# Fitting an antibody to ribosomal protein bL21

A proline in a loop of bacterial large ribosomal subunit protein bL21 marks this site, touched by both chains of the starting antibody Fv. Beside it lie strands bearing leucine and valine side chains.

Target sequence: MYAVVETGGKQYRVQEGDSLVVERLDAPADGEVALERVLLVADGETCKVGTPVVDGARVVARVEKHLRGPKVTVFTYKAKKNQHRKLGHRQELTRLRIEKIEG

Starting Fv: VH: QVQLVQSGAEVKKPGASVKVSCKASGYTNDLQLDHWVRQAPGQGLEWMGYIVEMVDFIKYAQNFQDRVTMTRDTSISTAYMELSRLRSDDTAVYYCARMIINVARMEIRVYWGQGTTVTVSS VL: DIVMSQSPSSLSASVGDRVTITCKSSQSLLNKSSGKNTLAWYQQKPGKSPKLLIYWASTRASGVPDRFSGSGSGTDFTLTISSLQPEDFATYYCQQQRIGFTFGQGTKLEIK

The predicted pose of the binder on its target:
């Protein structure tokens, strides 16, 4: 059984036991979260497809840790005089363990 | 940015089969359903089924389950629809359509092929 | 499969008229998790492939003029053209997107 979930503007194909890295979620490490925007659930012989989501489906995951992505510098040529130096930006991320696909 | 180009018109006799191809260009990471739809002369649109691109799953419309086979060749970005045991009332224009669903942007886009005329006559 | 019924089968109207087309489904099209009604409207001109106008009952597809609007919920849906233009001469189809993707039988719009 696998599902396709959307979180943080991206789509992920997942199975139970998978690990994946997504946009930062608001939950403590070792905490449980539910991913409720499930676009597809496939069970070998059946497939439920959401338009926009599969009704009643969710994916239960455990937060393994929070982390930060590579540093990215935002730069602009449209000059304002006296503009302050732009700081680097790092994307906040969460690593998840997929525990159960419900739907 | 998705373009679908279908194979050319076909003339068949009753009892034969026809296989229509649909080659896609352009790429997206979004959830994608590749549909087949037909339209008999002077009549409405009739949904035949879809393939879910991300998985090996095909759903056929009930009226076609025993005569239609949908396949794909991902190496050449081409989908196929084969209709067997043709009858004269299978004369129609056959369309492929790619439906792209992006939930984050709350958007559906549908791209259509140009259609393939299949004529079944004795 | 879900059965879709459109009304009327055809109609004639003049440029500038307000036109309504109705579509009924045999089952509710409401997706409870999203709150969206899974119904689309398509326009098809003679000799051309269909074009998506409206999805989720009321969301206008990109590039579709704002004179086209969709409404309704559950089993009853309406497409409205608020001021008919000459280029709107076409056949219109509703499509359910909940279980499979079946179409209504179509409504032919003729301009007087």
């Amino acid at each position: 059984m696998y599902a396709v979930v959307e979180t943080g503007g991206k789509q992920y194909r997942v199975q139970e036991g998978d690990s994946l890295v997504v946009e930062r979620l608001d939950a403590p490490a070792d905490g449980e979260v539910a991913l409720e925007r499930v676009l597809l659930v496939a069970d070998g012989e059946t497939c439920k497809v959401g338009t926009p989501v599969v009704d009643g489906a969710r994916v239960v995951a455990r937060v393994e840790k929070h982390l930060r992505g590579p540093k990215v510098t935002v730069f602009t040529y449209k000059a304002k005089k006296n503009q302050h130096r732009k700081l680097g930006h790092r994307q906040e991320l969460t690593r998840l363990r997929i525990e159960k696909i419900e739907g | 940015q998705v373009q679908l180009v279908q194979s050319g018109a076909e003339v068949k006799k009753p009892g034969a089969s026809v296989k229509v191809s649909c080659k896609a260009s352009g790429y997206t990471n979004d959830l994608q359903l590749d549909h087949w739809v037909r339209q008999a002369p002077g009549q409405g649109l009739e949904w035949m089924g879809y393939i879910v691109e991300m998985v090996d799953f095909i759903k056929y419309a009930q009226n076609f389950q025993d005569r239609v086979t949908m396949t794909r060749d991902t190496s050449i970005s081409t989908a196929y629809m084969e209709l067997s045991r043709l009858r004269s009332d299978d004369t129609a224009v056959y369309y492929c359509a790619r439906m792209i669903i992006n939930v984050a942007r709350m958007e559906i886009r549908v791209y259509w092929g140009q259609g393939t005329t299949v004529t079944v006559s004795s | 499969d879900i059965v879709m019924s459109q009304s009327p089968s055809s109609l004639s109207a003049s440029v500038g008229d307000r036109v309504t087309i109705t579509c009924k489904s045999s089952q509710s099209l409401l997706n409870k998790s999203s709150g969206k009604n899974t119904l689309a409207w398509y326009q098809q001109k003679p000799g051309k492939s269909p074009k998506l106008l409206i999805y989720w009952a009321s969301t206008r597809a990109s590039g579709v003029p704002d004179r086209f609007s969709g409404s309704g919920s559950g089993t009853d849906f309406t497409l409205t053209i608020s001021s008919l233009q000459p280029e709107d001469f076409a056949t219109y189809y509703c499509q359910q997107q909940r279980i499979g993707f079946t179409f209504g039988q179509g409504t032919k719009l003729e301009i007087k």

All structures and outcomes here are computed rather than measured, by predicting each complex and scoring its interface. Numbering is sequential along each chain. Each design modifies the template, the best sequence so far.

## Design 1: heavy-chain Val52 to Ile and Ala104 to Tyr

Heavy-chain Val52 rests on target Leu40, and heavy-chain Ala104 on target Glu6. With Ile and Tyr in their places, the design is superior by the score and becomes the template. Both contacts persist, and the tyrosine also reaches target Gly9. Fuller packing probably helps, though neither mutation can be credited alone.

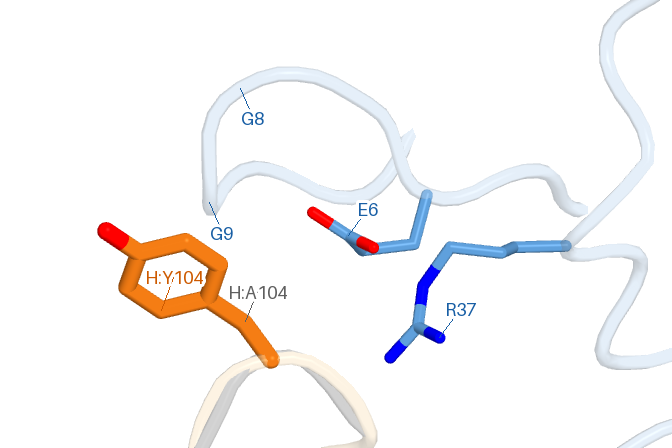
Heavy-chain Ala104 (gray) to Tyr (orange), with target Glu6, Gly8, Gly9 and Arg37 (blue). Here and below, any dashes link polar atoms that lie close in one sampled model; a bond that most other predictions lack is treated as absent in the text.

## Design 2: heavy-chain Tyr104 to Ala, light-chain Asn31 to Asp

The tyrosine covers target Glu6 and Gly9, while the asparagine hydrogen-bonds to the target Val53 backbone. A much weaker binder is expected, so the template stays. Both replacements only graze the target. Aspartate lacks asparagine's side-chain donor, which may compound the loss of ring packing.

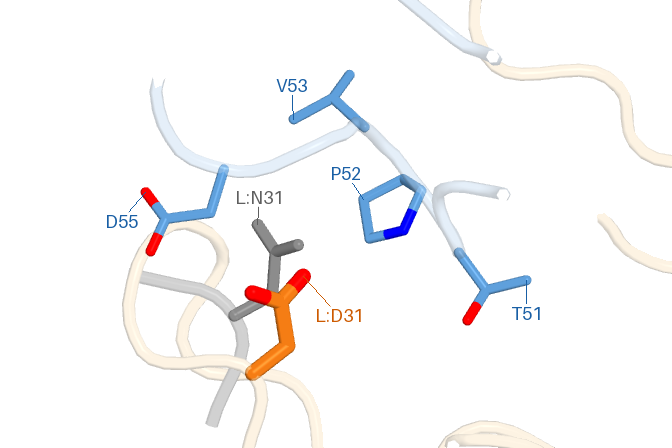
Light-chain Asn31 to Asp, with target Thr51, Pro52, Val53 and Asp55.

## Design 3: heavy-chain Tyr50 to Leu, light-chain Trp56 to Glu

The tyrosine skims target Val49; the tryptophan lies against target Thr51 and Pro52, hydrogen-bonding to the threonine's backbone. This pair is far inferior by the score and is dropped. The complex cannot be placed reliably, so blaming the lost aromatic surface is conjecture.

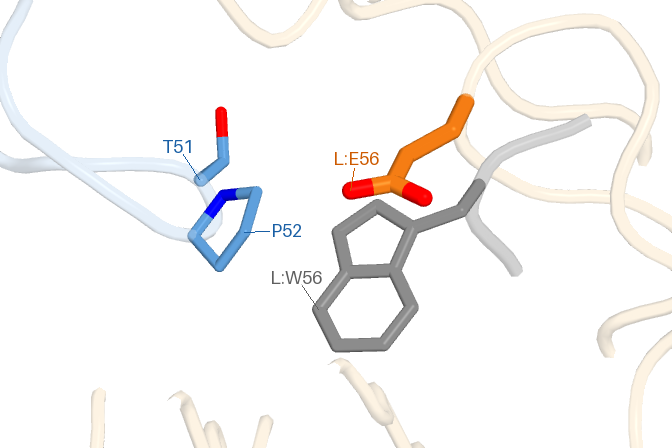
Light-chain Trp56 to Glu, beside target Thr51 and Pro52.

## Design 4: heavy-chain Asn29 to Arg, light-chain Gln97 to His

The asparagine hardly reaches target Gln11, and the glutamine's backbone hydrogen-bonds to target Thr51. The design is expected to bind more strongly, and both mutations carry forward. Arginine remains peripheral, while histidine keeps the backbone bond and adds one from its side chain to target Thr51, a possible source of the gain.

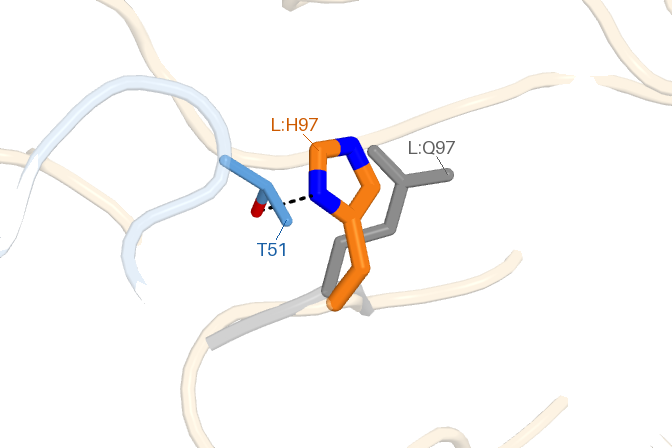
Light-chain Gln97 to His, beside target Thr51.

## Design 5: heavy-chain Val55 to Ile

The valine sits against target Arg13, Leu40 and Ala42. Isoleucine is inferior by the score and is not kept. It retains target Leu40 but trades the other contacts for packing and a backbone hydrogen bond with target Tyr2. The extra carbon may shift the loop unfavorably despite that bond.

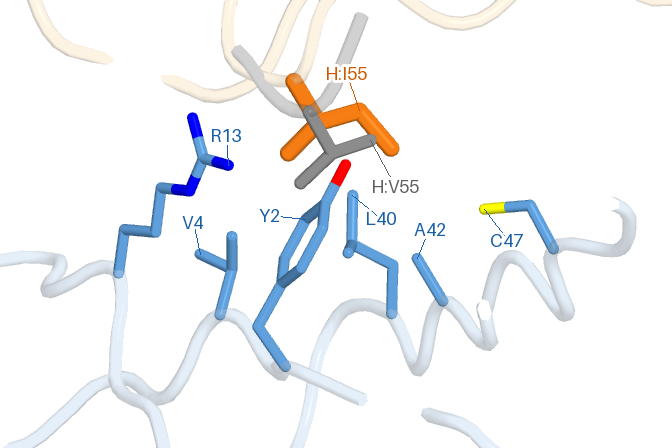
Heavy-chain Val55 to Ile, with target Tyr2, Arg13, Leu40 and Ala42.

## Design 6: heavy-chain Val103 to Met

This valine fits among target Glu6, Leu39 and Pro52. Methionine gives a much weaker predicted binder, leaving the template unchanged. It loses target Glu6, and heavy-chain Met106 leaves target Pro52. The space apparently suits a short, branched side chain better than a long, flexible one.

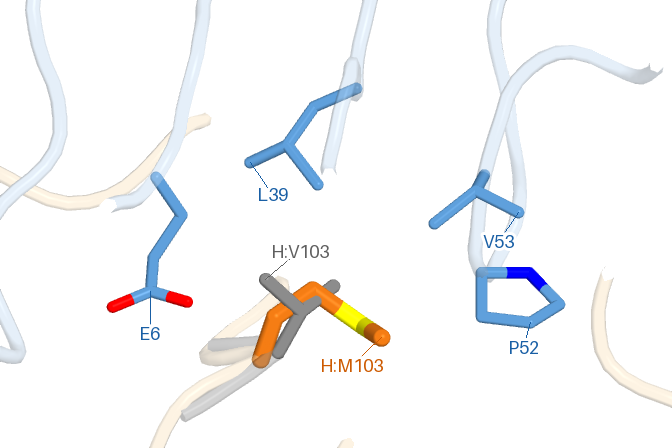
Heavy-chain Val103 to Met, among target Glu6, Leu39, Pro52 and Val53.

## Design 7: heavy-chain Leu31 to Asp and Tyr104 to Ile

The leucine touches target Leu39 and Leu40 and bonds through its backbone to target Gln11; the tyrosine meets target Glu6 and Gly9. By the score the design is far inferior, and it is discarded. No dependable binding geometry emerges. A charge beside the target's leucines could be costly, but its effect is not isolated.

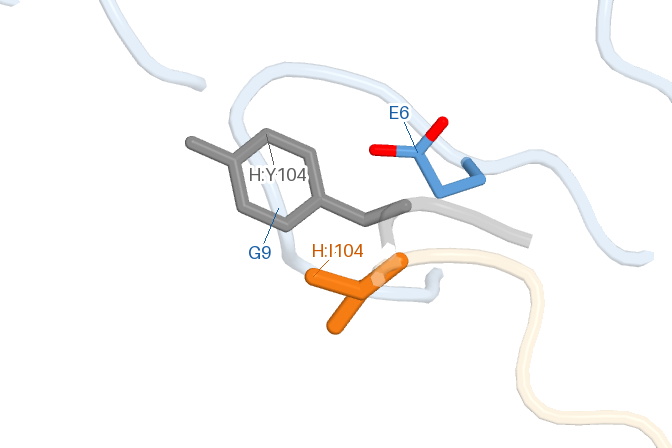
Heavy-chain Tyr104 to Ile, with target Glu6 and Gly9.

## Design 8: heavy-chain Leu31 to Tyr

The same leucine, against target Leu39 and Leu40, now changes alone. Tyrosine is superior by the score and enters the template. The bond to target Gln11 goes, but the new side chain touches target Leu39, Leu40 and Gly50 and hydrogen-bonds to the Leu39 and Gly50 backbones. It likely gains by preserving nonpolar packing while its hydroxyl satisfies backbone groups.

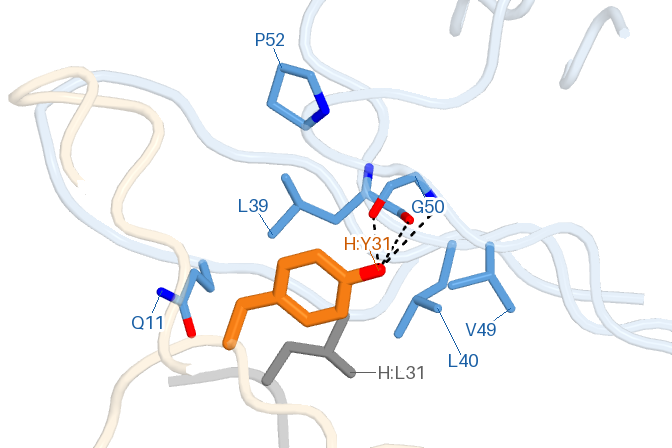
Heavy-chain Leu31 to Tyr, with target Gln11, Leu39, Leu40 and Gly50.

## Design 9: heavy-chain Arg29 to Lys and Tyr104 to Gln

The arginine brushes target Gln11, and the tyrosine spans target Glu6, Gly8 and Gly9. Predicted binding is about level, so the template stands. Both replacements make only glancing contact with those partners. The ring therefore seems dispensable here, unless lysine masks its loss.

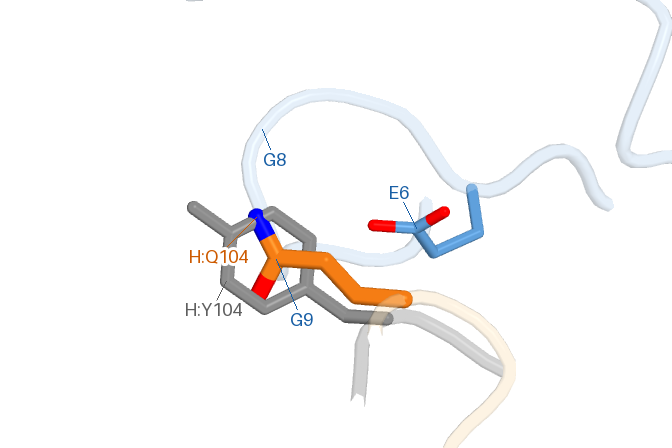
Heavy-chain Tyr104 to Gln, near target Glu6, Gly8 and Gly9.

## Design 10: heavy-chain Ile52 to Val and Val103 to Glu

Heavy-chain Ile52 bridges target Leu40 and Val49; heavy-chain Val103 meets target Glu6, Leu39 and Pro52. The pair is expected to bind far more weakly and is rejected. Glutamate forms a salt bridge with target Arg37 but leaves target Glu6 and Leu39, while the new valine misses target Leu40. The charge pair apparently cannot repay the lost packing.

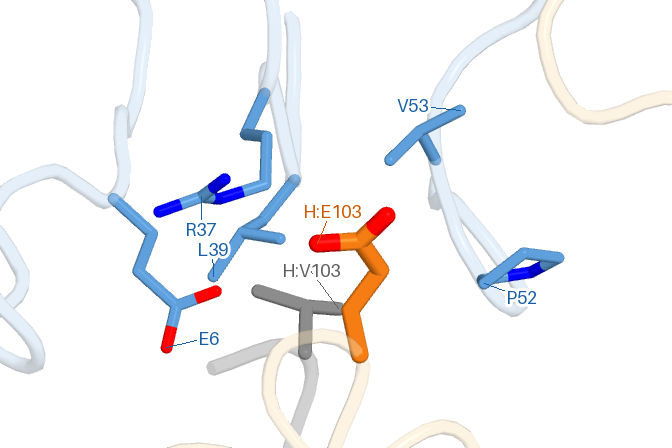
Heavy-chain Val103 to Glu, with target Glu6, Arg37, Leu39 and Pro52.

## Design 11: heavy-chain Phe57 to Leu, light-chain Lys32 to Met

The phenylalanine lies along target Thr46, Cys47 and Val49, and the lysine's backbone hydrogen-bonds to target Asp55. The result is inferior by the score, and neither mutation stays. Methionine keeps that bond and adds packing, but leucine reaches only target Cys47. Reduced coverage of the strand may explain the decline.

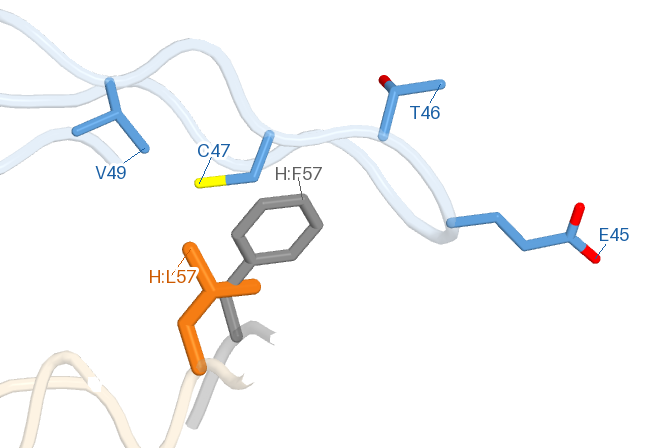
Heavy-chain Phe57 to Leu, along target Thr46, Cys47 and Val49.

## Design 12: heavy-chain Ile52 to Arg

The isoleucine nestles against target Leu40 and Val49. Arginine is expected to make a much weaker binder and is set aside. It exchanges both contacts for a hydrogen bond to target Gln11, and heavy-chain Tyr31 and Met54 also lose target Leu40. A long, charged side chain seems to disrupt the whole hydrophobic cluster.

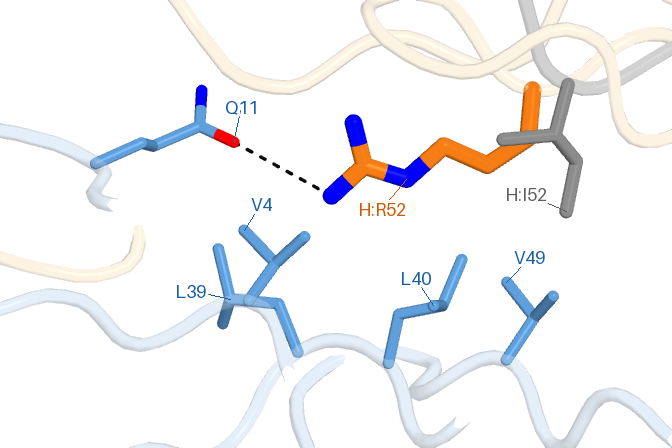
Heavy-chain Ile52 to Arg, with target Gln11, Leu40 and Val49.

## Design 13: heavy-chain Phe57 to Ala, light-chain Thr38 to Ile

The phenylalanine covers target Thr46, Cys47 and Val49; the threonine touches target Thr51. Far inferior by the score, this design is not retained. Isoleucine preserves the threonine's contact, but alanine holds only target Cys47, and heavy-chain Ile52 slips off target Leu40. Removing the ring may loosen neighboring packing, although either mutation could contribute.

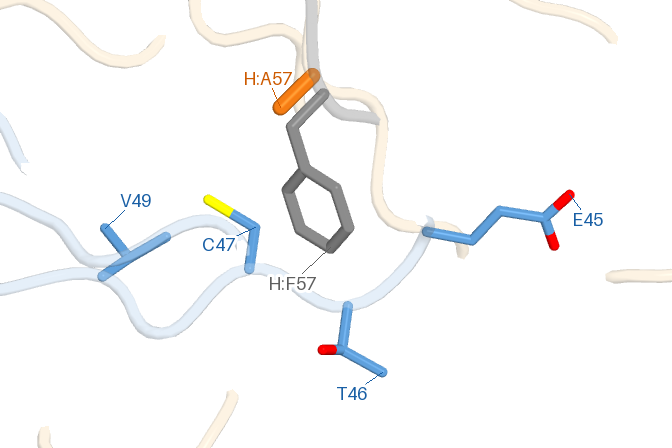
Heavy-chain Phe57 to Ala, beside target Thr46, Cys47 and Val49.

## Design 14: heavy-chain Val55 to Phe, light-chain Thr38 to Arg

The valine now contacts target Tyr2 and Leu40, and the threonine meets target Thr51. Predicted binding is much weaker, so the template holds. Phenylalanine reaches target Val4, Leu39 and Leu40, and arginine adds a salt bridge to target Asp55. However, heavy-chain Tyr31 and Ile52 both lose target Leu40, suggesting that the added bulk displaces useful neighbors.

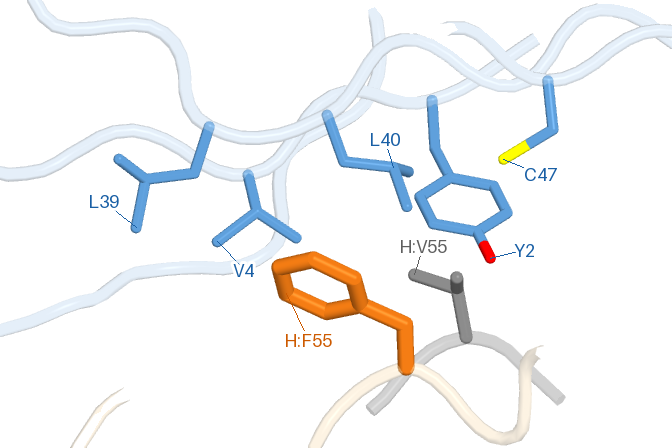
Heavy-chain Val55 to Phe, with target Tyr2, Val4, Leu39 and Leu40.

## Design 15: heavy-chain Tyr31 to Gln, light-chain Ser34 to Leu

The tyrosine engages target Leu39, Leu40 and Gly50, while the serine touches target Pro52. The combination is far inferior by the score and goes no further. Leucine adds contact with target Val53, but glutamine keeps only target Leu39 and neither backbone bond. Losing the tyrosine's network is the likelier cause.

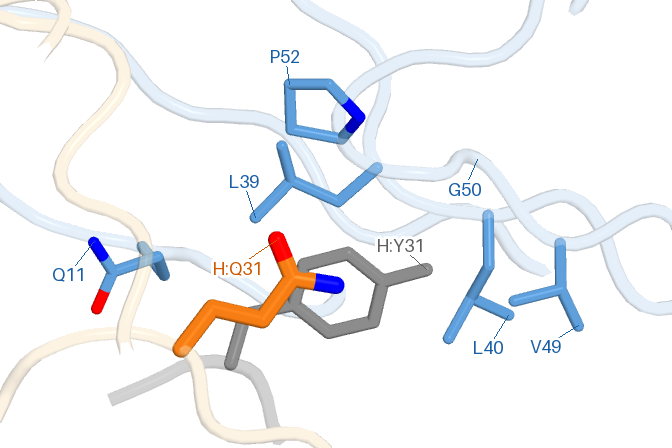
Heavy-chain Tyr31 to Gln, near target Leu39, Leu40 and Gly50.

## Design 16: heavy-chain Asp30 to Ala

The aspartate only grazes target Gln11. Alanine is comparable by the score and is not adopted. It makes no consistent target contact, as might be expected of a tolerant position at the rim.

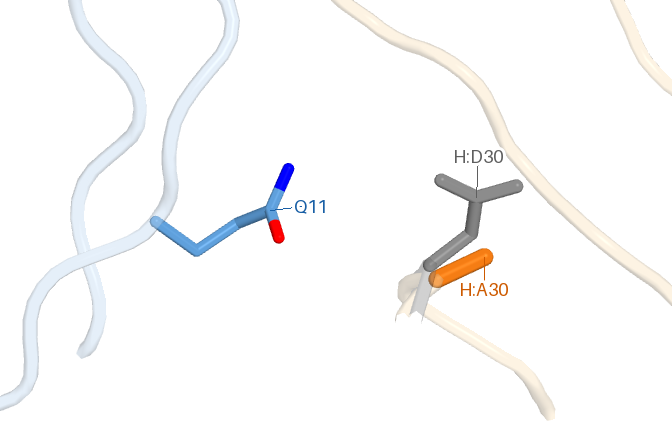
Heavy-chain Asp30 to Ala, beside target Gln11.

## The resulting antibody

Design 8 is the best overall, with a confidently modelled interface, and is expected to be a much stronger binder than the start. It carries heavy-chain Asn29 to Arg, Leu31 to Tyr, Val52 to Ile and Ala104 to Tyr, plus light-chain Gln97 to His.

Final Fv: VH: QVQLVQSGAEVKKPGASVKVSCKASGYTRDYQLDHWVRQAPGQGLEWMGYIIEMVDFIKYAQNFQDRVTMTRDTSISTAYMELSRLRSDDTAVYYCARMIINVYRMEIRVYWGQGTTVTVSS VL: DIVMSQSPSSLSASVGDRVTITCKSSQSLLNKSSGKNTLAWYQQKPGKSPKLLIYWASTRASGVPDRFSGSGSGTDFTLTISSLQPEDFATYYCQQHRIGFTFGQGTKLEIK

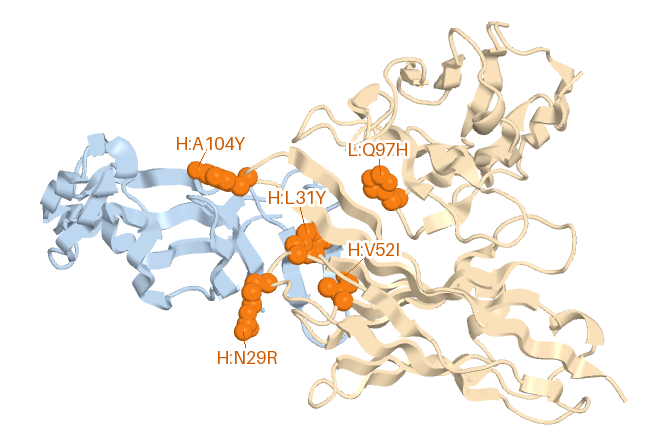
The final complex, with the target pale blue, the antibody pale orange and mutated side chains as orange spheres.

## What bL21 wants from a binder

The predictions favor closely fitted hydrophobic packing over target Leu39, Leu40 and Val49. On the heavy chain, that means a hydrogen-bonding aromatic at 31, a branched nonpolar residue at 52, compact valines at 55 and 103, and probably a broad ring at 57. Heavy-chain positions 29 and 30 look tolerant, and 104 accepts glutamine, at least alongside Lys29.

In the favored model, the light chain holds the target loop from Thr51 to Gly56. Light-chain Trp56 lies against target Pro52, while light-chain Asn31, Lys32, Ser33 and His97 supply hydrogen bonds, several through their backbones.

The predictions disfavor charge or misplaced bulk in the hydrophobic cluster, and new salt bridges or hydrogen bonds that come at the expense of its packing.